A glutamate on a target helix sets the terms of this site. It is negatively charged, it lies within reach of several binder side chains, and in the starting design an arginine sits opposite it. Around it the surface changes character, with aromatic rings, small alanines and a strand edge close by.

The target is the addiction module antidote protein from Stenotrophomonas, shown here as a sequence that may be one domain of it. Proteins of this class typically neutralize a partner toxin. The binder is a nanobody, a single antibody domain that contacts its target mainly through three loops, CDR1 to CDR3.

Target sequence: MSKLKTIPFDPADYLADDVAIATYLSEALAAGDAGHFQEALGTVARARGMGGVAEVSGLGRESLYKALRPGAHPRFDTVQRVLSALGVHLIVQAGKA

Starting nanobody: QVQLQESGGGLVQAGGSLRLSCAGSGRISSFSAIAWFRQAPGKEREFVSSIYMRLGTSVYRDSVKGRFTIARDNAANAVYLQMNSLKPEDTAVYYCAALDEKTVYAYWGQGTQVTVSS

Modelled complex:
Amino acid sequence: MSKLKTIPFDPADYLADDVAIATYLSEALAAGDAGHFQEALGTVARARGMGGVAEVSGLGRESLYKALRPGAHPRFDTVQRVLSALGVHLIVQAGKA
Amino acid sequence: QVQLQESGGGLVQAGGSLRLSCAGSGRISSFSAIAWFRQAPGKEREFVSSIYMRLGTSVYRDSVKGRFTIARDNAANAVYLQMNSLKPEDTAVYYCAALDEKTVYAYWGQGTQVTVSS
């Protein structure tokens, strides 16, 4: 059953800079579900603009849409290219982060 | 379903402080984030701050960094926004929102008025 359809004014407003994006994606990654992280990545890319992300990442628009489609399993190198295009990168930390 | 209630708003002189509270009828820690937004008359609602429930990390709008602090109190099932060094530009209705883990959909409170006089 879907939740009440109320959205933030503009996802781009709260995902507007690199810190906000990194914080959002880190929270999604902490869930421990790769599918959840992939969906969060798609949300950020759409909020920032799929055309711009495709251009900076060097992916074609069709390839980007396929990678970020719900349920997709993009290769890790594709994920890294998208993250770089969003101005963020992954860091591995020991212990509880 | 969850209901959110903001409190703590009011009238304060510039340079003053207020602490807003966002309390939930259900466990707010089950959401991805609790966020504060604000809306001044004639303007669009804008993001202020958020706290993420899994990692406990916080994000702030640039214009409030260093002046506002968001924190959660799991025992009280609440999130607080401590607002210091208030400016007239901070005058707005402040809303809290609980953000769903998988979507951009949110549950919103009804808002609390903050008025900062010079």
């Amino acid at each position: 059953m879907s939740k009440l359809k109320t959205i933030p004014f503009d996802p781009a407003d709260y995902l507007a800079d690199d810190v906000a994006i990194a914080t959002y994606l880190s929270e999604a990654l902490a869930a421990g579900d790769a599918g959840h992280f992939q969906e969060a990545l798609g949300t950020v890319a759409r909020a920032r603009g799929m055309g711009g992300v495709a251009e900076v990442s060097g992916l074609g628009r069709e390839s980007l849409y396929k990678a970020l489609r719900p349920g997709a399993h993009p290769r890790f190198d594709t994920v890294q290219r998208v993250l770089s295009a969003l101005g963020v990168h992954l860091i591995v930390q020991a212990g509880k982060a | 379903q969850v209901q959110l209630q903001e409190s703590g708003g009011g009238l304060v002189q510039a340079g003053g402080s207020l602490r807003l509270s966002c309390a939930g009828s259900g466990r707010i820690s089950s959401f991805s984030a609790i966020a504060w937004f604000r809306q001044a008359p004639g303007k669009e609602r804008e993001f202020v701050s958020s706290i993420y429930m899994r990692l406990g990390t916080s994000v702030y709008r640039d214009s409030v960094k260093g002046r506002f602090t968001i924190a959660r109190d799991n025992a009280a099932n609440a999130v607080y926004l401590q607002m210091n060094s208030l400016k007239p530009e901070d005058t707005a209705v402040y809303y809290c929102a609980a953000l769903d883990e998988k979507t951009v959909y949110a549950y919103w409170g009804q808002g609390t008025q903050v008025t900062v006089s010079s």

Residues are numbered sequentially along each chain, not by an antibody scheme. The glutamate is the target's Glu27. In the starting model, the binder's CDR2 covered it: Arg54 formed a salt bridge with it, while Tyr52 and Leu55 lay against it and its neighbors. Val59 rested on the target's Ala20 and Thr23. From CDR3, Glu101 touched His36 and Tyr105 covered Thr6 and Ile7. The framework residues Phe37, Phe47 and Trp108 met Phe9, Tyr14 and the Thr6-Ile7 strand. One pairing looked awkward, with the binder's Asp62 close to the target's Asp17, like charge near like.

The structures, and every gain, loss or absence of change reported below, are computed estimates, not measurements. Each variant was compared with the parent, meaning the best design so far, and replaced it only if predicted to be better.

## Variant 1: Arg54Lys + Glu101Tyr + Val104Trp

This variant changed CDR2 once and CDR3 twice. In the parent, Arg54 paired with the target's Glu27 and lay over Ala30 and Ala31. Glu101 touched His36, and Val104 only grazed Ile7, Pro8 and Pro11.

Against the target, the Arg54Lys + Glu101Tyr + Val104Trp variant was predicted to perform far worse than the parent, which was kept. The model found no reliable placement for the binder, so no new contacts can be described. Tryptophan is much bulkier than valine and may not have fitted, but the three mutations were never separated here.

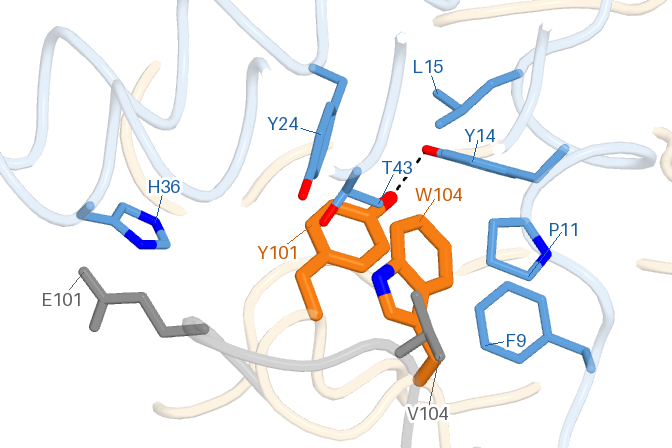
Close-up of Val104Trp and Glu101Tyr, with the old side chains in gray, the new ones in orange and target residues including Phe9, Tyr14, Tyr24 and His36 in blue. The close-ups each come from a single predicted structure, whose polar contacts are dashed; the discussion ignores those that don't recur across predictions.

## Variant 2: Tyr52Phe + Val104Ala

Tyr52, in CDR2, lay against the target's Thr23, Tyr24 and Glu27. Phenylalanine keeps the ring but drops the hydroxyl. Val104, in CDR3, had light contact with Ile7, Pro8 and Pro11, and alanine shortens it.

Following Tyr52Phe + Val104Ala, the complex with the target was predicted to be far less stable, and the parent stayed. The binder's position could not be modelled dependably. Each mutation removed a little side chain, one a polar group and the other nonpolar surface; either loss, or both, may have mattered.

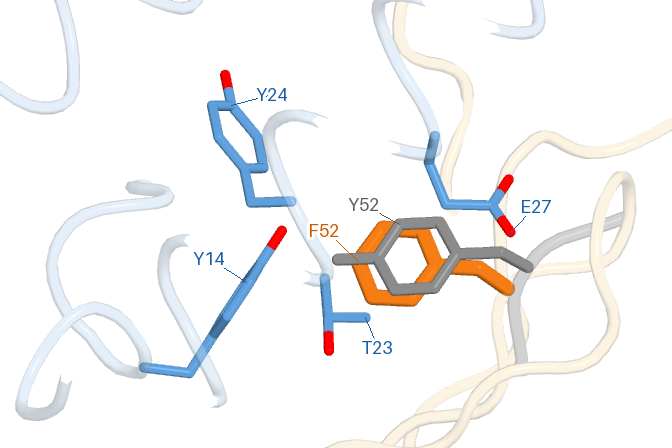
Close-up of Tyr52Phe with the target's Tyr14, Thr23, Tyr24 and Glu27.

## Variant 3: Tyr52Thr + Glu101Thr + Tyr105Thr

Three positions became threonine. Tyr52 covered the target's Thr23, Tyr24 and Glu27; Glu101 touched His36; Tyr105 lay over Thr6 and Ile7.

Note: Tyr52Thr + Glu101Thr + Tyr105Thr was expected to weaken the complex with the target, by a plain margin. The parent was unchanged. No trustworthy arrangement emerged from which to read new contacts. A likely reason is the loss of two aromatic rings, since threonine is far too small to cover the same surface, though the share of each mutation is unknown.

## Variant 4: Arg54Leu + Leu99Tyr

Here the binder's Arg54, partner of the target's Glu27, became an uncharged leucine. In CDR3, Leu99, which only brushed Tyr14, became a larger aromatic residue.

Under Arg54Leu + Leu99Tyr, the interface with the target was predicted to become weaker, and the parent was retained. The modelled binding position was too uncertain to interpret. Leucine cannot form a salt bridge with Glu27, which may explain part of the drop, but Leu99Tyr changed at the same time.

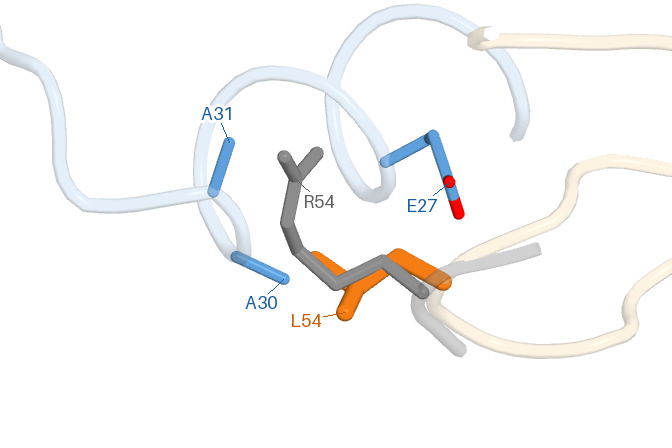
Close-up of Arg54Leu with the target's Glu27, Ala30 and Ala31.

## Variant 5: Arg54Lys + Leu55Tyr

Both mutations fell in CDR2. Arg54 held its salt bridge to the target's Glu27, and its backbone hydrogen-bonded to the same residue. Leu55 lay against Ser26, Glu27 and Ala30, also with a backbone hydrogen bond to Glu27.

Binding was evaluated for Arg54Lys + Leu55Tyr, which was predicted to hurt binding severely. The parent remained in place. Once again the model gave no dependable interface. Lysine keeps the positive charge, so loss of charge cannot be the explanation, and the available contacts do not show which mutation was responsible.

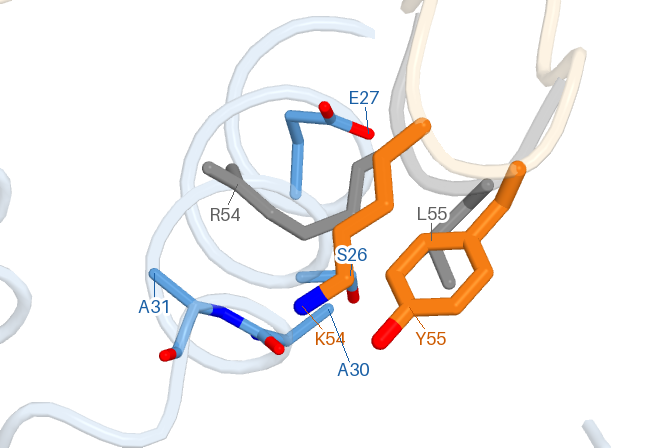
Close-up of Leu55Tyr and Arg54Lys, with the variant laid onto the earlier design's pose, beside the target's Ser26, Glu27, Ala30 and Ala31.

## Variant 6: Glu101Met + Val104Lys

Two CDR3 residues changed character. Glu101, next to the target's His36, lost its charge. Val104, lightly touching Ile7, Pro8 and Pro11, gained one.

Against the target, the Glu101Met + Val104Lys variant was predicted to perform far worse than the parent, which was not replaced. The complex could not be placed with any certainty. The parent's contacts at these two positions were modest, and they do not explain so large a fall.

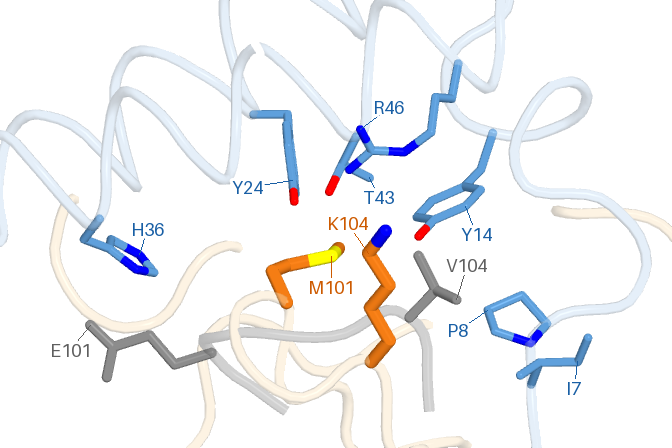
Close-up of Val104Lys and Glu101Met, with the variant laid onto the earlier design's pose, near target residues including Ile7, Pro8, Tyr24 and His36.

## Variant 7: Arg54Trp

This single mutation tested one position alone. Arg54 joined charge and reach: it paired with the target's Glu27 and its side chain lay over Ala30 and Ala31. Tryptophan offers a large ring system without a positive charge.

Following Arg54Trp, the complex with the target was predicted to be far less stable, so the parent held. There was no well-defined interface to examine. The probable reason is the lost charge, because tryptophan has no way to pair with Glu27 as arginine did.

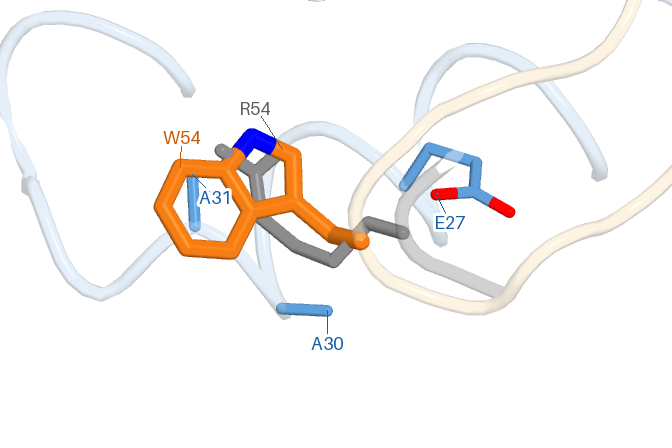
Close-up of Arg54Trp with the target's Glu27, Ala30 and Ala31.

## Variant 8: Leu99Phe

Leu99 sat in CDR3 and made only slight contact with the target's Tyr14. Phenylalanine is also nonpolar, but larger and aromatic.

Note: Leu99Phe was expected to leave the complex with the target essentially unchanged, and the parent was kept. In the model, Phe99 lay against both Phe9 and Tyr14. Nearby, the binder's Glu101 reached Ala28 and Ala106 reached Phe9. The larger ring probably accounts for the wider contact of residue 99, yet the added contacts brought no predicted gain. Contact alone is not a measure of strength.

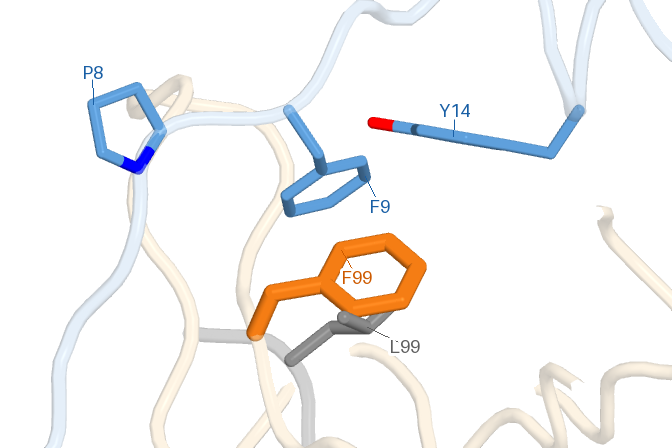
Close-up of Leu99Phe with the target's Pro8, Phe9 and Tyr14.

## Variant 9: Val104Glu

Val104 again, this time by itself. The parent's valine was nonpolar and touched the target's Ile7, Pro8 and Pro11 only lightly. Glutamate is longer and negatively charged.

Under Val104Glu, the interface with the target was predicted to become neither stronger nor weaker, and the parent stayed. Glu104 found no lasting partner on the target, and the whole binder shifted. Phe47 now lay against Asp13 and Leu99 against Tyr24. Glu101 exchanged its side-chain contact with His36 for a backbone hydrogen bond to it, and Tyr105 left Thr6. These replacement contacts may have offset what was lost.

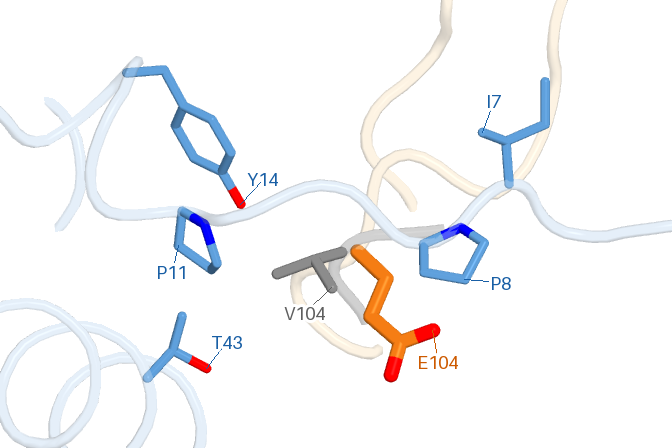
Close-up of Val104Glu with the target's Ile7, Pro8, Pro11, Tyr14 and Thr43.

## Variant 10: Tyr52Phe + Val104Ser + Tyr107Phe

Two tyrosines lost their hydroxyls, and a valine became a small polar serine. Tyr52 covered the target's Thr23, Tyr24 and Glu27; Val104 grazed Ile7, Pro8 and Pro11; Tyr107 came near Leu4 without firm contact.

Binding was evaluated for Tyr52Phe + Val104Ser + Tyr107Phe, which was predicted to hurt binding. The parent did not change. The modelled arrangement was not secure enough to supply contacts. Lost polar groups on the two rings may have contributed, but the three mutations cannot be told apart.

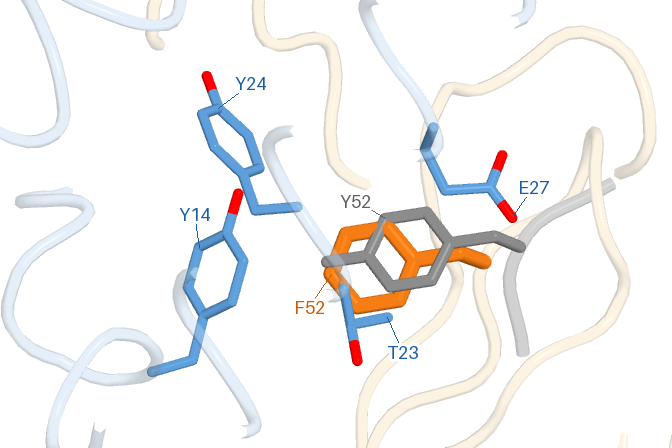
Close-up of Tyr52Phe with the target's Tyr14, Thr23, Tyr24 and Glu27.

## Variant 11: Asp100Glu + Val104Arg

Asp100 had no lasting contact with the target, and its mutation to glutamate preserved the negative charge. Val104, beside Ile7, Pro8 and Pro11, became a long, positively charged arginine.

Against the target, the Asp100Glu + Val104Arg variant was predicted to perform on par with the parent, which was retained. Arg104 lay against Pro11, and its backbone hydrogen-bonded to the backbone of Phe9. Ala106 also met Phe9, while Glu100 remained without a partner. Arginine's length probably helped it reach Pro11, but these contacts did not translate into a predicted improvement.

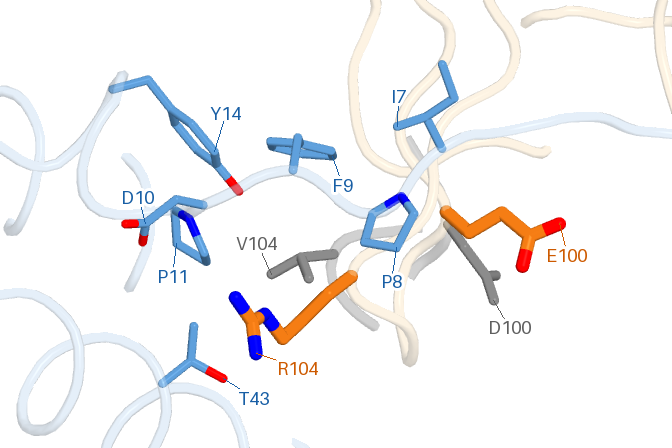
Close-up of Val104Arg and Asp100Glu near target residues including Ile7, Pro8, Phe9 and Pro11.

## Variant 12: Tyr52Ile

Tyr52 was now changed alone. Its ring lay against the target's Thr23, Tyr24 and Glu27. Isoleucine is nonpolar and branched, with neither ring nor hydroxyl.

Following Tyr52Ile, the complex with the target was predicted to be far less stable, and the parent remained. The binder could not be positioned with confidence. The result suggests that nonpolar character alone was not enough at this position, and that the ring, the hydroxyl or both mattered.

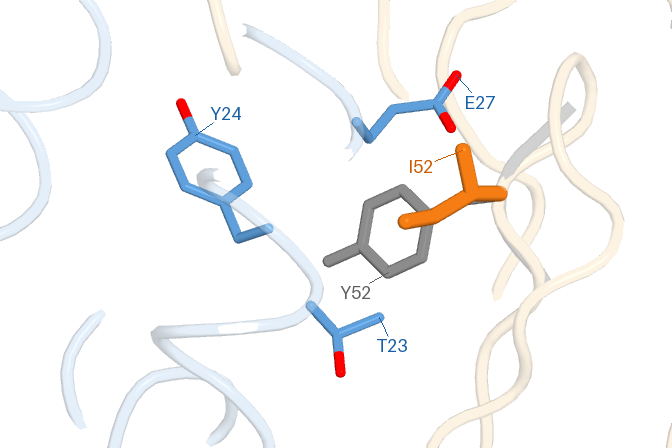
Close-up of Tyr52Ile, with the variant laid onto the earlier design's pose, beside the target's Thr23, Tyr24 and Glu27.

## Variant 13: Val104Phe

Val104 touched the target's Ile7, Pro8 and Pro11 only at their margins. Phenylalanine stays nonpolar while adding a broad aromatic ring.

Note: Val104Phe was expected to strengthen the complex with the target, and this variant became the new parent. Phe104 lay against Phe9, Pro11, Leu15 and Thr43, with a backbone-to-backbone hydrogen bond to Phe9. Arg61 formed a salt bridge with Asp13, and Glu101 left His36 to hydrogen-bond with Tyr14. There was a cost: Arg54 lost both its salt bridge and its backbone hydrogen bond to Glu27. The larger nonpolar ring probably suited this mostly nonpolar patch better than valine did.

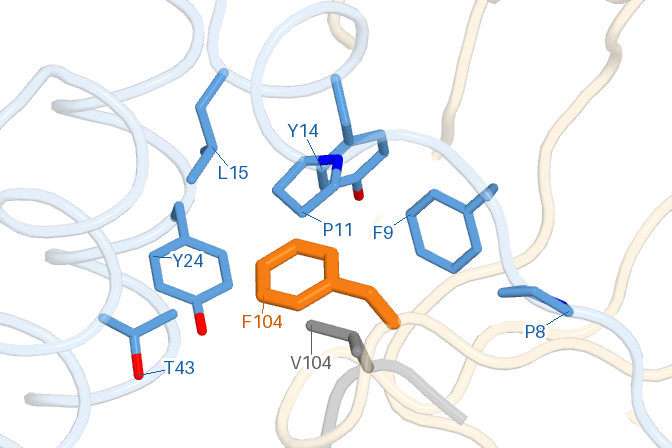
Close-up of Val104Phe with target residues including Phe9, Pro11, Tyr14, Leu15 and Thr43.

## Variant 14: Tyr52Glu + Arg54Pro

With Phe104 in place, Tyr52 hydrogen-bonded to the target's Tyr14 and lay against Thr23 and Glu27. Arg54 rested on Ala30 and Ala31. The mutations put a negative charge at 52 and a rigid proline at 54.

Under Tyr52Glu + Arg54Pro, the interface with the target was predicted to become far weaker, and the Phe104 parent was kept. No dependable contacts could be drawn from the model. A negative residue at 52 would probably be unwelcome so near Glu27, though the proline may have done as much harm.

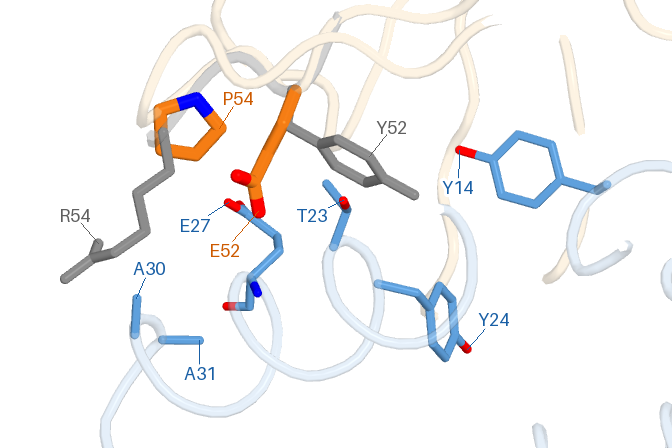
Close-up of Tyr52Glu and Arg54Pro, with the variant laid onto the earlier design's pose, near target residues including Tyr14, Thr23, Glu27 and Ala30.

## Variant 15: Phe104Tyr

This mutation added a single hydroxyl to the new ring. Phe104 lay among the target's Phe9, Pro11, Leu15 and Thr43, and its backbone bonded to that of Phe9.

Binding was evaluated for Phe104Tyr, which was predicted to hurt binding severely. Phe104 therefore stayed in the parent. The model no longer offered a convincing placement. The hydroxyl is the only chemical difference, so it presumably fitted poorly, though the contacts do not show how.

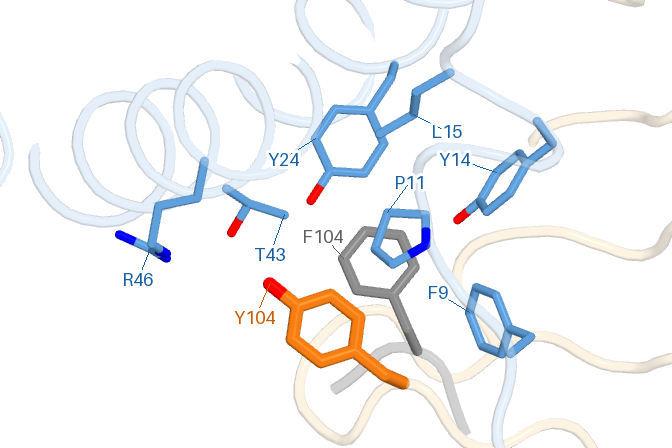
Close-up of Phe104Tyr with target residues including Phe9, Pro11, Leu15 and Thr43.

## Variant 16: Ala33Gly

Ala33 belonged to CDR1 and made only faint contact with the target's Tyr14. Glycine removes its one methyl group and allows the backbone more freedom.

Against the target, the Ala33Gly variant was predicted to perform far worse than the parent, which was unchanged. The interface could not be resolved into reliable contacts. So slight a contact does not account for so large a loss; greater loop flexibility is one possible reason.

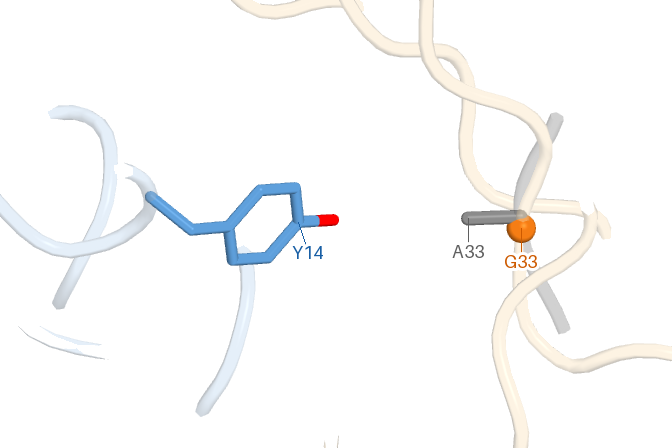
Close-up of Ala33Gly with the target's Tyr14.

## Variant 17: Leu99Ala + Ala106Val + Tyr107Gln

Three CDR3 residues changed together. Leu99 now lay against the target's Phe9 and Tyr14. Ala106 touched Phe9 and shared a backbone-to-backbone hydrogen bond with Ile7. Tyr107 covered Thr6.

Following Leu99Ala + Ala106Val + Tyr107Gln, the complex with the target was predicted to be far less stable, and the parent held. The model gave no secure view of the new side chains. Alanine at 99 offers less nonpolar surface to the two target rings, a plausible part of the loss, but no single mutation can be blamed.

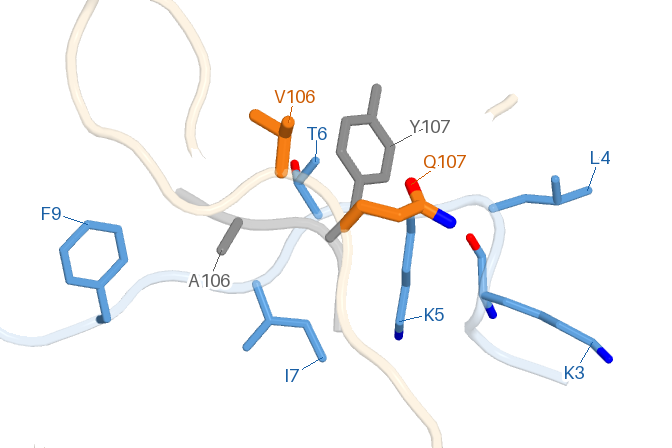
Close-up of Ala106Val and Tyr107Gln, with the variant laid onto the earlier design's pose, near target residues including Leu4, Thr6, Ile7 and Phe9.

## Variant 18: Lys102Arg + Tyr105Gln

Lys102 barely met the target's His36. Tyr105 lay over Thr6, Ile7 and Pro8. The first mutation kept a positive charge; the second exchanged a ring for a shorter polar side chain.

Note: Lys102Arg + Tyr105Gln was expected to strengthen the complex with the target, and both mutations were carried forward in a new parent. Arg102 contacted and hydrogen-bonded to His36 and formed a salt bridge with Glu39. Gln105 hydrogen-bonded to Thr6 and still touched Pro8. Tyr52 gained contact with Tyr14, and Tyr107 with Lys5, while Glu101 gave up Tyr14. The opposite charges of Arg102 and Glu39 probably helped, but the two mutations were not tested apart.

## Variant 19: Met53Trp + Leu55Tyr + Glu101Leu

Met53 had no lasting contact with the target. Leu55 rested on Ser26 and Ala30, with a backbone hydrogen bond to Glu27. Glu101 lay against Tyr24 and bonded to it through its backbone.

Under Met53Trp + Leu55Tyr + Glu101Leu, the interface with the target was predicted to become stronger, and all three mutations entered the parent. Leu101 kept the backbone bond to Tyr24 and lay against Phe9, Tyr14 and Tyr24. Trp53 still had no steady partner, and Tyr55 touched Glu27 and Ala30 only lightly. Thr57 gained Thr23, the close approach of Asp62 to Asp17 disappeared, and Arg102 lost its hydrogen bond to His36. Nonpolar leucine probably suited the aromatic neighbors better than charged glutamate, though the trio was not separated.

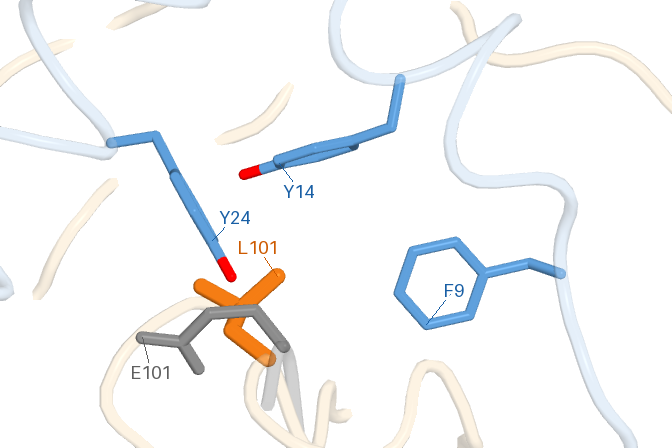
Close-up of Glu101Leu with the target's Phe9, Tyr14 and Tyr24.

## The best design

The last variant was the best overall, predicted to be far better than the starting nanobody. It carried Met53Trp, Leu55Tyr, Glu101Leu, Lys102Arg, Val104Phe and Tyr105Gln.

Final nanobody: QVQLQESGGGLVQAGGSLRLSCAGSGRISSFSAIAWFRQAPGKEREFVSSIYWRYGTSVYRDSVKGRFTIARDNAANAVYLQMNSLKPEDTAVYYCAALDLRTFQAYWGQGTQVTVSS

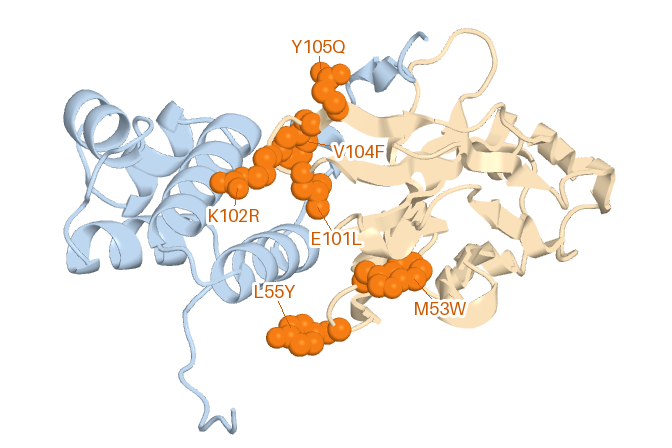
The whole final complex, with the target in pale blue, the binder in pale orange and the side chains that differ from the start as orange spheres.

## What this target wants from a binder

The predictions favor a nonpolar center with charged and polar contacts around it. At binder position 104, they favor phenylalanine against the target's Phe9, Pro11, Tyr14, Tyr24 and Thr43. Glutamate alone, and arginine alongside another mutation, merely held level with valine. Tyrosine alone is best avoided. Tryptophan, alanine, lysine and serine appeared only in losing combinations, so their verdicts are less certain.

At position 52, keep tyrosine, which in the final model touched Tyr14, Thr23 and Glu27 and hydrogen-bonded to Tyr14. Isoleucine failed alone; phenylalanine, threonine and glutamate failed only in company. At 54, keep arginine, whose salt bridge with Glu27 was present again in the final model. Tryptophan alone was strongly unfavorable, while lysine, leucine and proline were never isolated.

At position 101, leucine suits the rings of Phe9, Tyr14 and Tyr24, and at 102 arginine can pair with Glu39. At 105, glutamine can hydrogen-bond to Thr6. These three choices came from successful combinations, so their individual value remains open. The same caution covers Trp53 and Tyr55, which made little contact; Tyr55 also appeared in a losing pair.

Leucine at 99 is a sound choice, with phenylalanine about equal. Keep alanine at 33, even though its contact with the target is too slight to explain why. Ala106 and Tyr107 also merit caution, since changes there appeared only in losing combinations. Above all, the predictions favor matching each side chain to its neighbors over simply adding size or contact.